Q: The target is the flagellar assembly factor FliW from Ignavibacteria: MSDIKEIKFNLIKVTTEQFAALDIPTEDQKIVFNSSFKFGLSFEEKRIGVFTNFSYLTDKMPFLLLESGCHFTIEEDYWDKISNKETKSALLPKGFVSHLLMLSVGTARGILHAKTENTPYNEFIIPLINVTEAVKADIELSDNREIK
The starting nanobody is: DVQLVESGGGSVQAGGSLRLSCAASGKTSSLFLMGWFRQAPGKEREGVAAGYRRFGNTYYADSVKGRFTVSLDNAENTVYLQMNSLKPEDTALYYCAALPKDALIPSGSSKYPYWGQGTQVTVSS

Backbone model:
Amino acid sequence: MSDIKEIKFNLIKVTTEQFAALDIPTEDQKIVFNSSFKFGLSFEEKRIGVFTNFSYLTDKMPFLLLESGCHFTIEEDYWDKISNKETKSALLPKGFVSHLLMLSVGTARGILHAKTENTPYNEFIIPLINVTEAVKADIELSDNREIK
Amino acid sequence: DVQLVESGGGSVQAGGSLRLSCAASGKTSSLFLMGWFRQAPGKEREGVAAGYRRFGNTYYADSVKGRFTVSLDNAENTVYLQMNSLKPEDTALYYCAALPKDALIPSGSSKYPYWGQGTQVTVSS
């Protein structure tokens, strides 16, 4: 199993895909945090996109939403080892995917802070995410135009 | 700008079903969350269900979970609300609402920026 530090990559783009802040619930209302993650591949550009969606809900309806994307390039030597040109796909080791996700969660936390600074929403912090629980296996990605 | 038009309201007996539609027109590529709210006479408007376009996430009020299903047709810019096992307490004016990509609502405002005119749903016992 290759060590994650042997994979050379760069963060080249950060996007805010969605941000919304609606009425904060009252002190009596229960607040639920929800997270979901998506990965995308641009085969031609040798890019991996990591999209994180975080939401805070009350009564099962969202009142604070953030989706952000981190876009990474993979250096040629490693790309050639993990990619399949016939299927336009790449097989990513779980340790590498976990690392990209951890960086992307941290980025989202910073974005949420900046978007909510000087508002009552600034008290909502994206919690630490157990990326090992979120990413349990190697991931095969097929070409996905959404990250271009 | 964006315009939302609801349809599909009507009267039905308890236990029945209705399907609401909301068609969006105008600058719809900016819309990321579309959903349904309702307001019964003398009550505050409440969220019912919503769909998030990118991840397919859906959200439901506890009072309707398991009975109502929200779905989006991104090609037609339309959100649907399938309402099954309807109860008299579901009687309300149902509104479609939509939220753009970057909707920081000013402090003290609970309004989605885009609303339809509403469609009446009446459930008799």
């Amino acid at each position: 199993m290759s060590d994650i530090k042997e994979i050379k990559f760069n963060l080249i783009k950060v996007t805010t895909e969605q941000f919304a802040a609606l009425d904060i619930p009252t002190e009596d209302q229960k607040i639920v945090f929800n997270s979901s993650f998506k990965f995308g591949l641009s085969f031609e550009e040798k890019r991996i996109g990591v999209f994180t969606n975080f939401s805070y809900l009350t009564d099962k309806m969202p009142f604070l939403l953030l989706e952000s994307g981190c876009h990474f390039t993979i250096e040629e030597d490693y790309w050639d080892k993990i990619s399949n040109k016939e299927t336009k796909s790449a097989l990513l080791p779980k340790g590498f995917v976990s690392h990209l996700l951890m960086l992307s969660v941290g980025t989202a936390r910073g974005i949420l802070h900046a978007k909510t600074e000087n508002t009552p929403y600034n008290e909502f912090i994206i919690p630490l995410i157990n990326v090992t629980e979120a990413v349990k296996a190697d991931i095969e990605l097929s070409d996905n135009r959404e990250i271009k | 700008d964006v315009q939302l038009v609801e349809s599909g309201g009507g009267s039905v007996q308890a236990g029945g079903s209705l399907r609401l539609s909301c068609a969006a027109s105008g600058k719809t590529s900016s819309l990321f969350l579309m959903g349904w709210f309702r307001q019964a006479p003398g009550k505050e408007r409440e969220g019912v269900a919503a769909g998030y376009r990118r991840f397919g996430n859906t959200y439901y009020a506890d009072s309707v979970k398991g009975r109502f299903t929200v779905s989006l047709d991104n090609a037609e810019n339309t959100v649907y609300l399938q309402m099954n096992s309807l109860k008299p307490e579901d009687t309300a004016l149902y509104y479609c609402a939509a939220l753009p990509k970057d909707a920081l609502i000013p402090s003290g405002s609970s309004k989605y920026p885009y609303w339809g005119q509403g469609t009446q749903v009446t459930v008799s016992s």

A: None of these binders has been made or tested, so every structure and outcome here is a prediction.

Q: Numbering sequentially along each chain, is Y to N at position 52 of the binder bad news for binding?

A: No, predicted binding rises, and this design becomes the template for further substitutions. In CDR2, Y52 lies against target strand residues Q18, N53 and E67, hydrogen bonding to the last two. N52 only grazes Q18 and N53, so the contacts do not readily explain the gain.

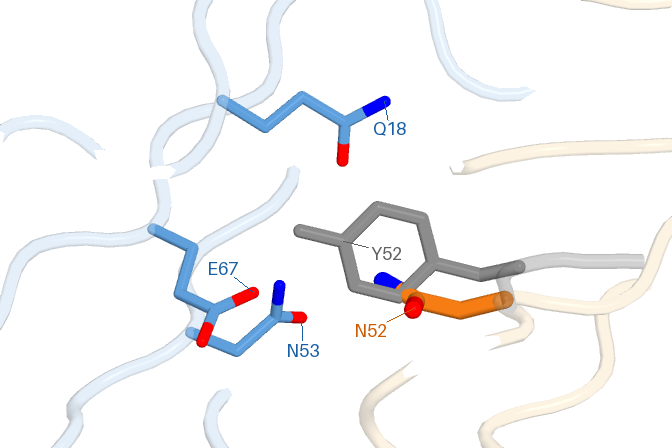
Y to N at position 52, with the old side chain gray, the new one orange, and target Q18, N53 and E67 blue. The close-ups each come from a single predicted structure, whose polar contacts are dashed; the text goes by what most predictions agree on, which may be fewer bonds.

Q: Is the binder improved by L to V at position 99, K to N at position 101 and P to E at position 106?

A: It appears so, with a large predicted gain, and all three CDR3 substitutions join the template. Where K101 only brushes the target, N101 hydrogen bonds to the backbone of target E17 and F19. V99 keeps the contact with target L22, and E106 has no stable partner. A short amide plausibly suits that strand backbone, though the credit cannot be assigned to one substitution.

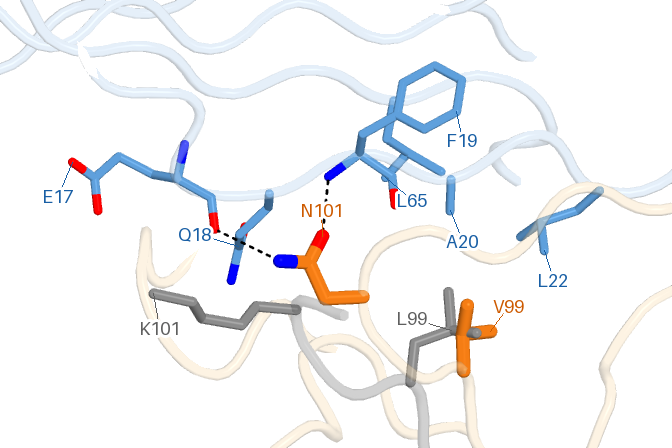
K to N at position 101 and L to V at position 99, with target E17, F19 and L22.

Q: Would ordering G to S at position 56 give me a better binder?

A: No, a worse one is predicted, so the template stands. Neither residue holds on to the target, but binder F55 loses a backbone hydrogen bond to target K38, and binder R54 comes close to that lysine's like charge. Glycine may allow a CDR2 turn that serine strains.

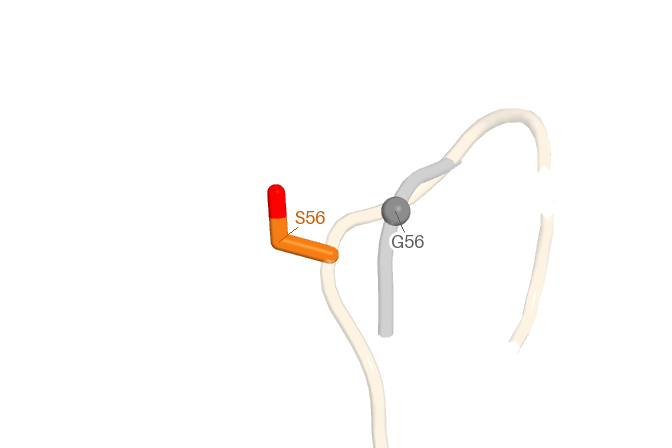
G to S at position 56, with no target residue near enough to draw.

Q: Does D to G at position 102 hurt binding?

A: No, predicted binding improves, and G102 enters the template. Both residues pair backbone to backbone with target F19, while glycine gives up a salt bridge to K115 on a target helix. That bridge seems dispensable, although no new contact accounts for the improvement.

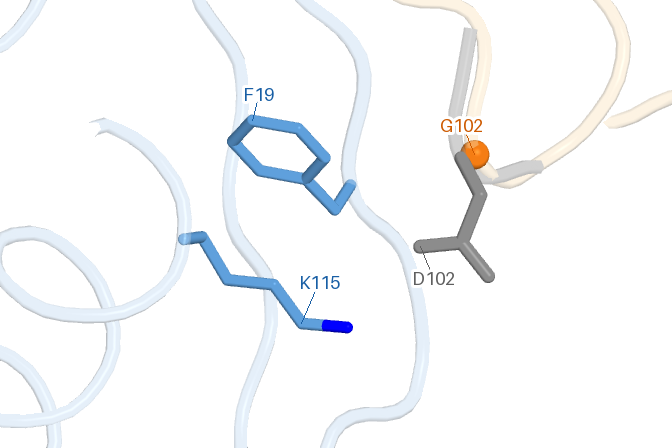
D to G at position 102, with target F19 and K115.

Q: Do F to Y at position 55, N to D at position 57 and Y to R at position 112 improve the binder?

A: It appears not; modelled binding worsens sharply. Position 55 loses target S36, F37 and F51, position 57 loses hydrogen bonds to target S36 and N53, and position 112 lets go of target L22. Each substitution adds polarity or charge at an existing contact, and any could be responsible.

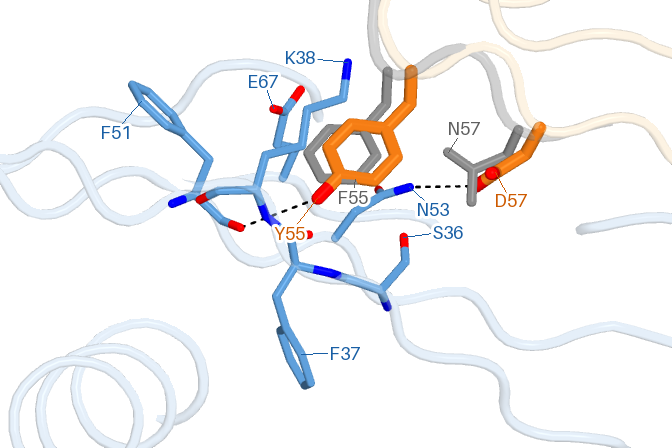
F to Y at position 55 and N to D at position 57, with target S36, F51 and N53.

Q: Would V to D at position 99 give me a better binder?

A: No, a far worse one is expected. V99 rests against L22 in a target loop, whereas the D99 design has no reliable placement on the target. Putting a carboxylate beside that leucine probably costs hydration without supplying a partner for the charge.

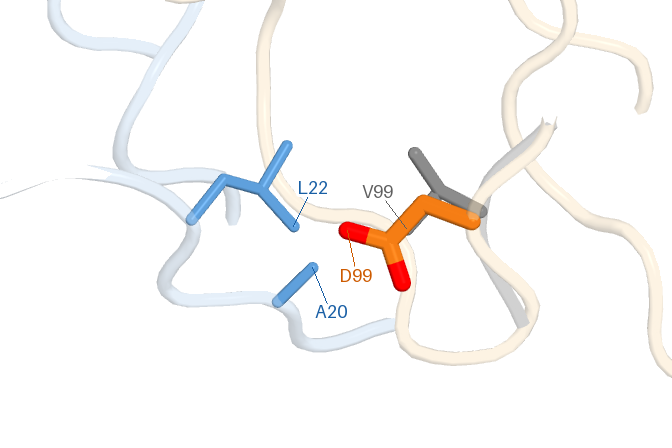
V to D at position 99, overlaid on the template's pose, with target A20 and L22.

Q: Are N to L at position 52, V to H at position 99 and K to R at position 111 bad news?

A: Yes, predicted binding suffers badly. In the template, N52 hydrogen bonds to target Q18, V99 meets target L22, and K111 forms a salt bridge with target D23. The new complex is too uncertain to show which of these fails.

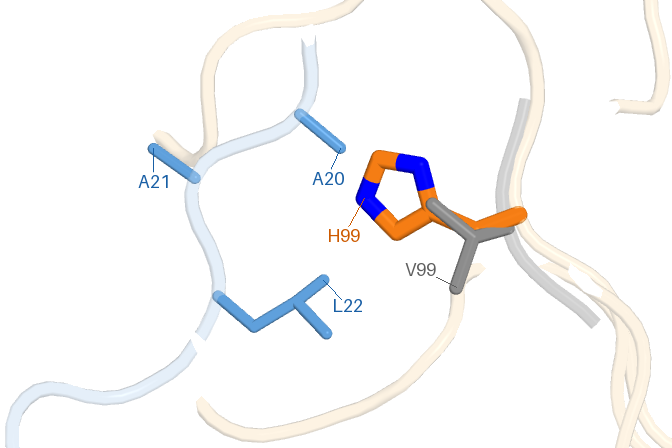
V to H at position 99, with target A20, A21 and L22.

Q: Is the binder improved by N to R at position 57 and Y to W at position 59?

A: Apparently not; computed binding is much worse. R57 trades hydrogen bonds with target S36 and N53 for one with N34. W59 reaches target L65 but loses the hydrogen bond to target S55, and binder F55 slips off target F51. The larger side chains may disturb the fit against these strands.

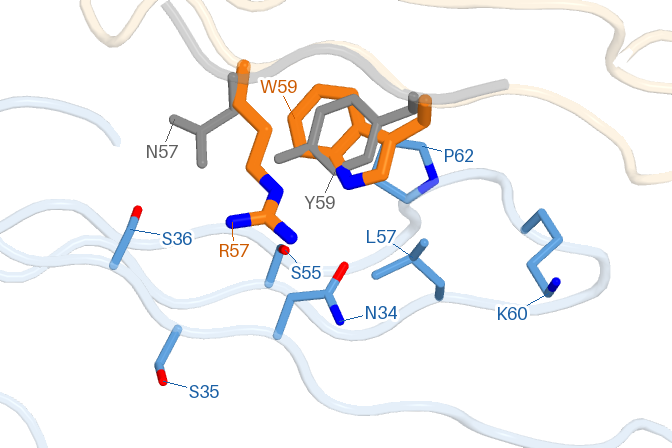
N to R at position 57 and Y to W at position 59, with target N34, S36, S55 and L57.

Q: Would I do better ordering N to T at position 52, G to M at position 102 and K to Y at position 111?

A: No, that design is predicted to be far worse. M102 keeps the backbone bond to target F19 and adds contact with T16, but T52 loses the hydrogen bond to target Q18, and Y111 loses the salt bridge to target D23. Those polar losses may outweigh the added packing.

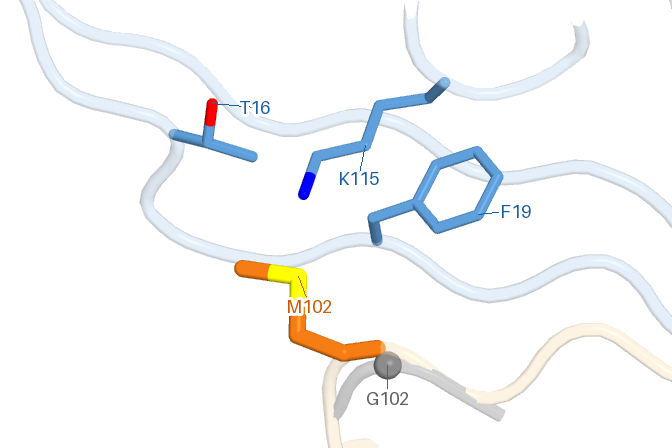
G to M at position 102, with target T16, F19 and K115.

Q: Is E to Q at position 106 bad for binding?

A: No, the prediction is about the same, and the template keeps E106. The glutamate skims target I24, T119 and P120, while glutamine settles against T119. The charge seems to matter little here.

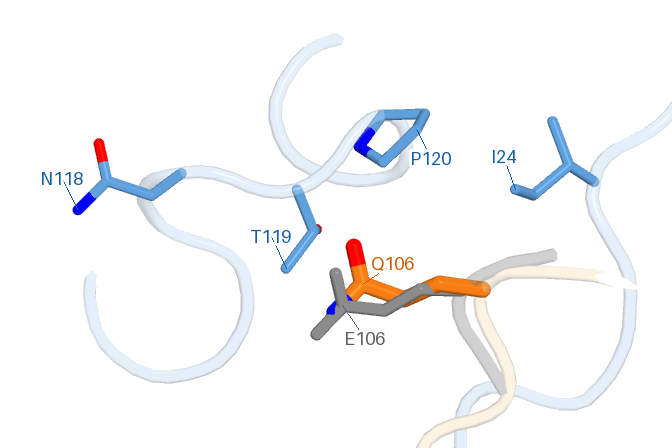
E to Q at position 106, with target I24, T119 and P120.

Q: Do F to L at position 55, V to G at position 99 and L to I at position 104 improve things?

A: It appears not; predicted binding falls steeply, with no dependable bound arrangement. In the template, F55 covers a patch including target F37 and F51, V99 touches target L22, and L104 meets target F19 and T119. Shrinking or reshaping all three probably removes too much nonpolar contact.

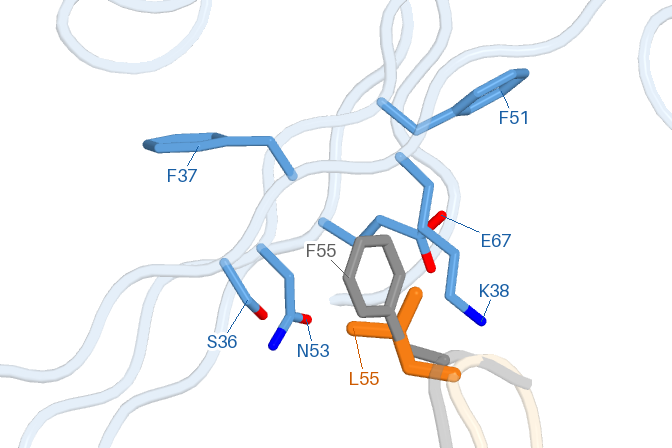
F to L at position 55, overlaid on the template's pose, with target F37, K38 and F51.

Q: Would F to Y at position 32, F to I at position 55 and G to T at position 108 make a better binder?

A: No, a much worse one is predicted, and its position on the target is unresolved. The template's F32, in CDR1, sits against target Q18, F19, A20 and L65, F55 spreads across the target strands, and G108 grazes target D23. An added hydroxyl or branched side chains might fit poorly, but their effects cannot be separated.

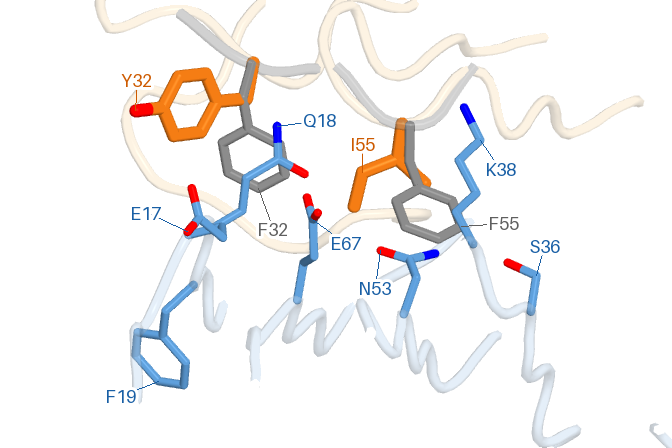
F to I at position 55 and F to Y at position 32, overlaid on the template's pose, with target Q18, F19 and K38.

Q: Is S to G at position 109 bad news?

A: No, it is predicted to be neutral, and the template keeps S109. Serine makes only a glancing contact with target D23 and glycine makes no lasting one, so there seems little to lose.

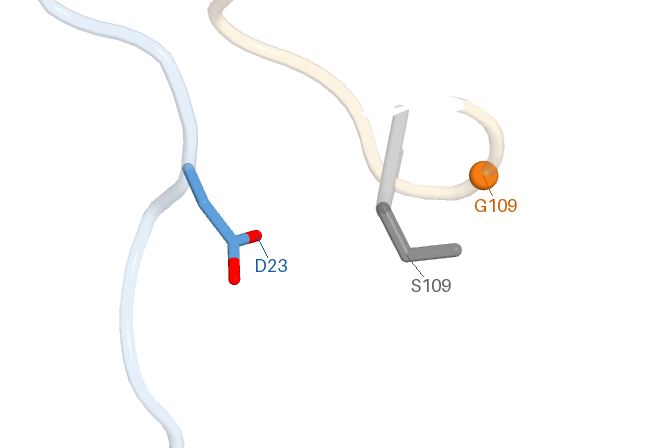
S to G at position 109, with target D23.

Q: Is the binder improved by N to F at position 52, N to K at position 101 and P to N at position 113?

A: It appears not; modelled binding is far worse, and no trustworthy complex emerges. The substitutions remove the amides that bond to target Q18 and the backbone of E17 and F19, along with a proline that brushes target L22. Losing N101 is a plausible cause, though this design does not isolate it.

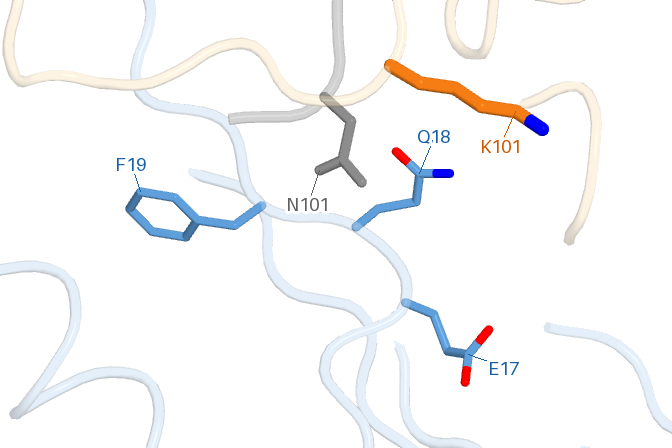
N to K at position 101, with target E17, Q18 and F19.

Q: Would ordering Y to P at position 59 get me a better binder?

A: No, the prediction is a far worse one. Y59 hydrogen bonds to target S55 and lies against L57 and P62, of which proline keeps only L57. Binder R54 also loses its salt bridge to target E17. Proline lacks the ring's reach and may distort the nearby backbone.

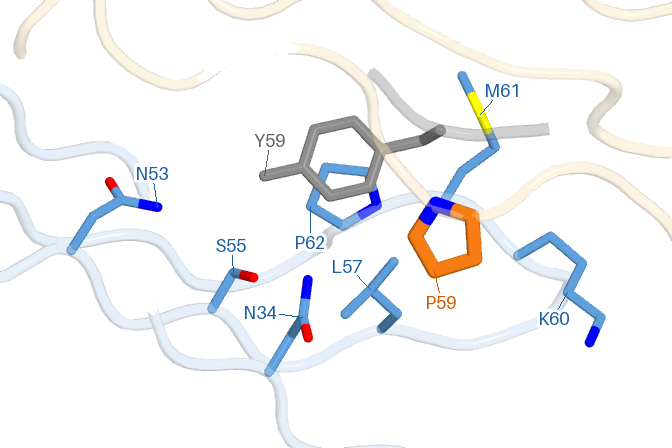
Y to P at position 59, with target S55, L57 and P62.

Q: Do P to K at position 100 and G to Y at position 102 harm binding?

A: Yes, expected binding suffers greatly. Position 100 hardly meets target F19 either way, but Y102 loses the backbone bond to it, and binder L104 leaves target T119. Replacing both a proline and a glycine may change the shape that lets CDR3 pair with this strand.

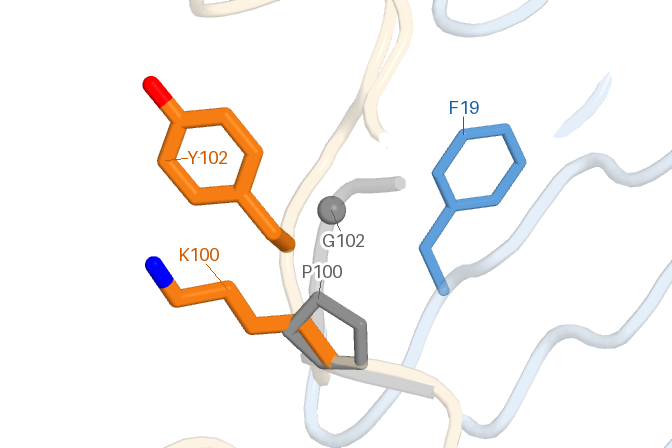
P to K at position 100 and G to Y at position 102, with target F19.

Q: Is the binder improved by F to Y at position 55 alone?

A: It appears not; predicted binding drops a long way. Y55 gains a hydrogen bond to target E67 but leaves target S36, F37, K38 and F51, and binder N57 loses its hydrogen bonds. The hydroxyl seems to pull the ring out of its seat.

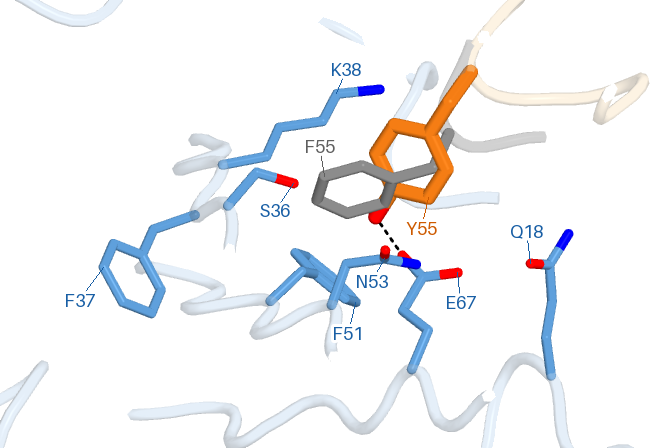
F to Y at position 55, with target F37, F51, N53 and E67.

Q: Would N to Y at position 52 and R to G at position 54 give me a better binder?

A: Yes, a better one is predicted, and it becomes the template. Y52 trades the hydrogen bond to target Q18 for contact with Q18, N53, L65 and E67, including a hydrogen bond to E67. G54 gives up arginine's salt bridges to target E17 and E67. Since tyrosine fares worse than asparagine earlier, with R54 present, the two large side chains may compete for space, although CDR3 also differs between those designs.

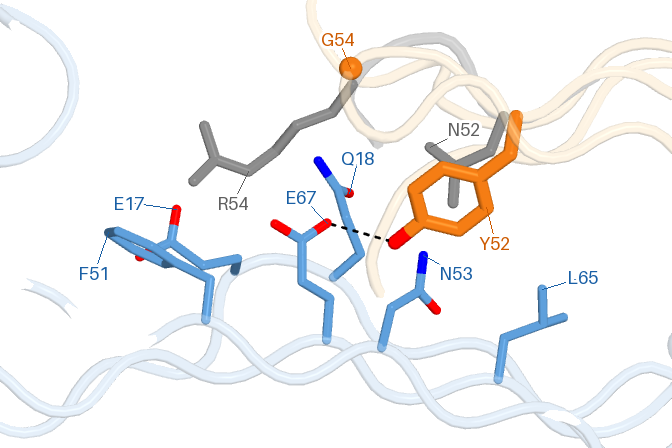
N to Y at position 52 and R to G at position 54, with target E17, Q18, N53 and E67.

Q: Which design is best overall?

A: That last template, which is predicted to bind far better than the start: DVQLVESGGGSVQAGGSLRLSCAASGKTSSLFLMGWFRQAPGKEREGVAAGYRGFGNTYYADSVKGRFTVSLDNAENTVYLQMNSLKPEDTALYYCAAVPNGALIESGSSKYPYWGQGTQVTVSS

It carries R to G at position 54, L to V at position 99, K to N at position 101, D to G at position 102 and P to E at position 106.

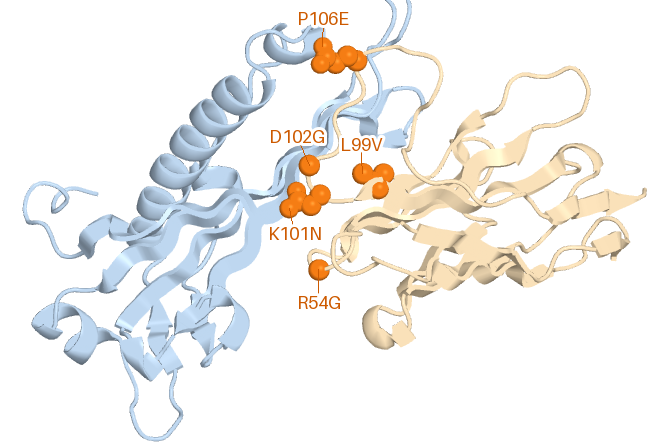
The final complex, with the target pale blue, the binder pale orange, and side chains that differ from the start as orange spheres.

Q: What does this target want from a binder?

A: The predictions favor aromatic rings against the target's strands: binder F32 by target F19 and A20, binder F55 across target F37 and F51, and binder Y59 on target L57 and P62. Binder Y52 is favored alongside G54, and N57 supplies short polar links to target S36 and N53.

They also favor a CDR3 whose backbone pairs with target F19 and A21 through G102, A103 and I105, supported by the amide of N101. Nonpolar V99 and aromatic Y112 cover target L22, while positive K111 meets target D23. Binder positions 106 and 109 tolerate the mild substitutions tried.

The predictions argue against a hydroxyl on the binder's ring at 55, proline at 59 and aspartate at 99. Bulky residues at 57 and 102 also fare poorly, though only combined designs show this. Salt bridges from 54 and 102 appear expendable, so preserving ring contacts and backbone pairing looks like the priority.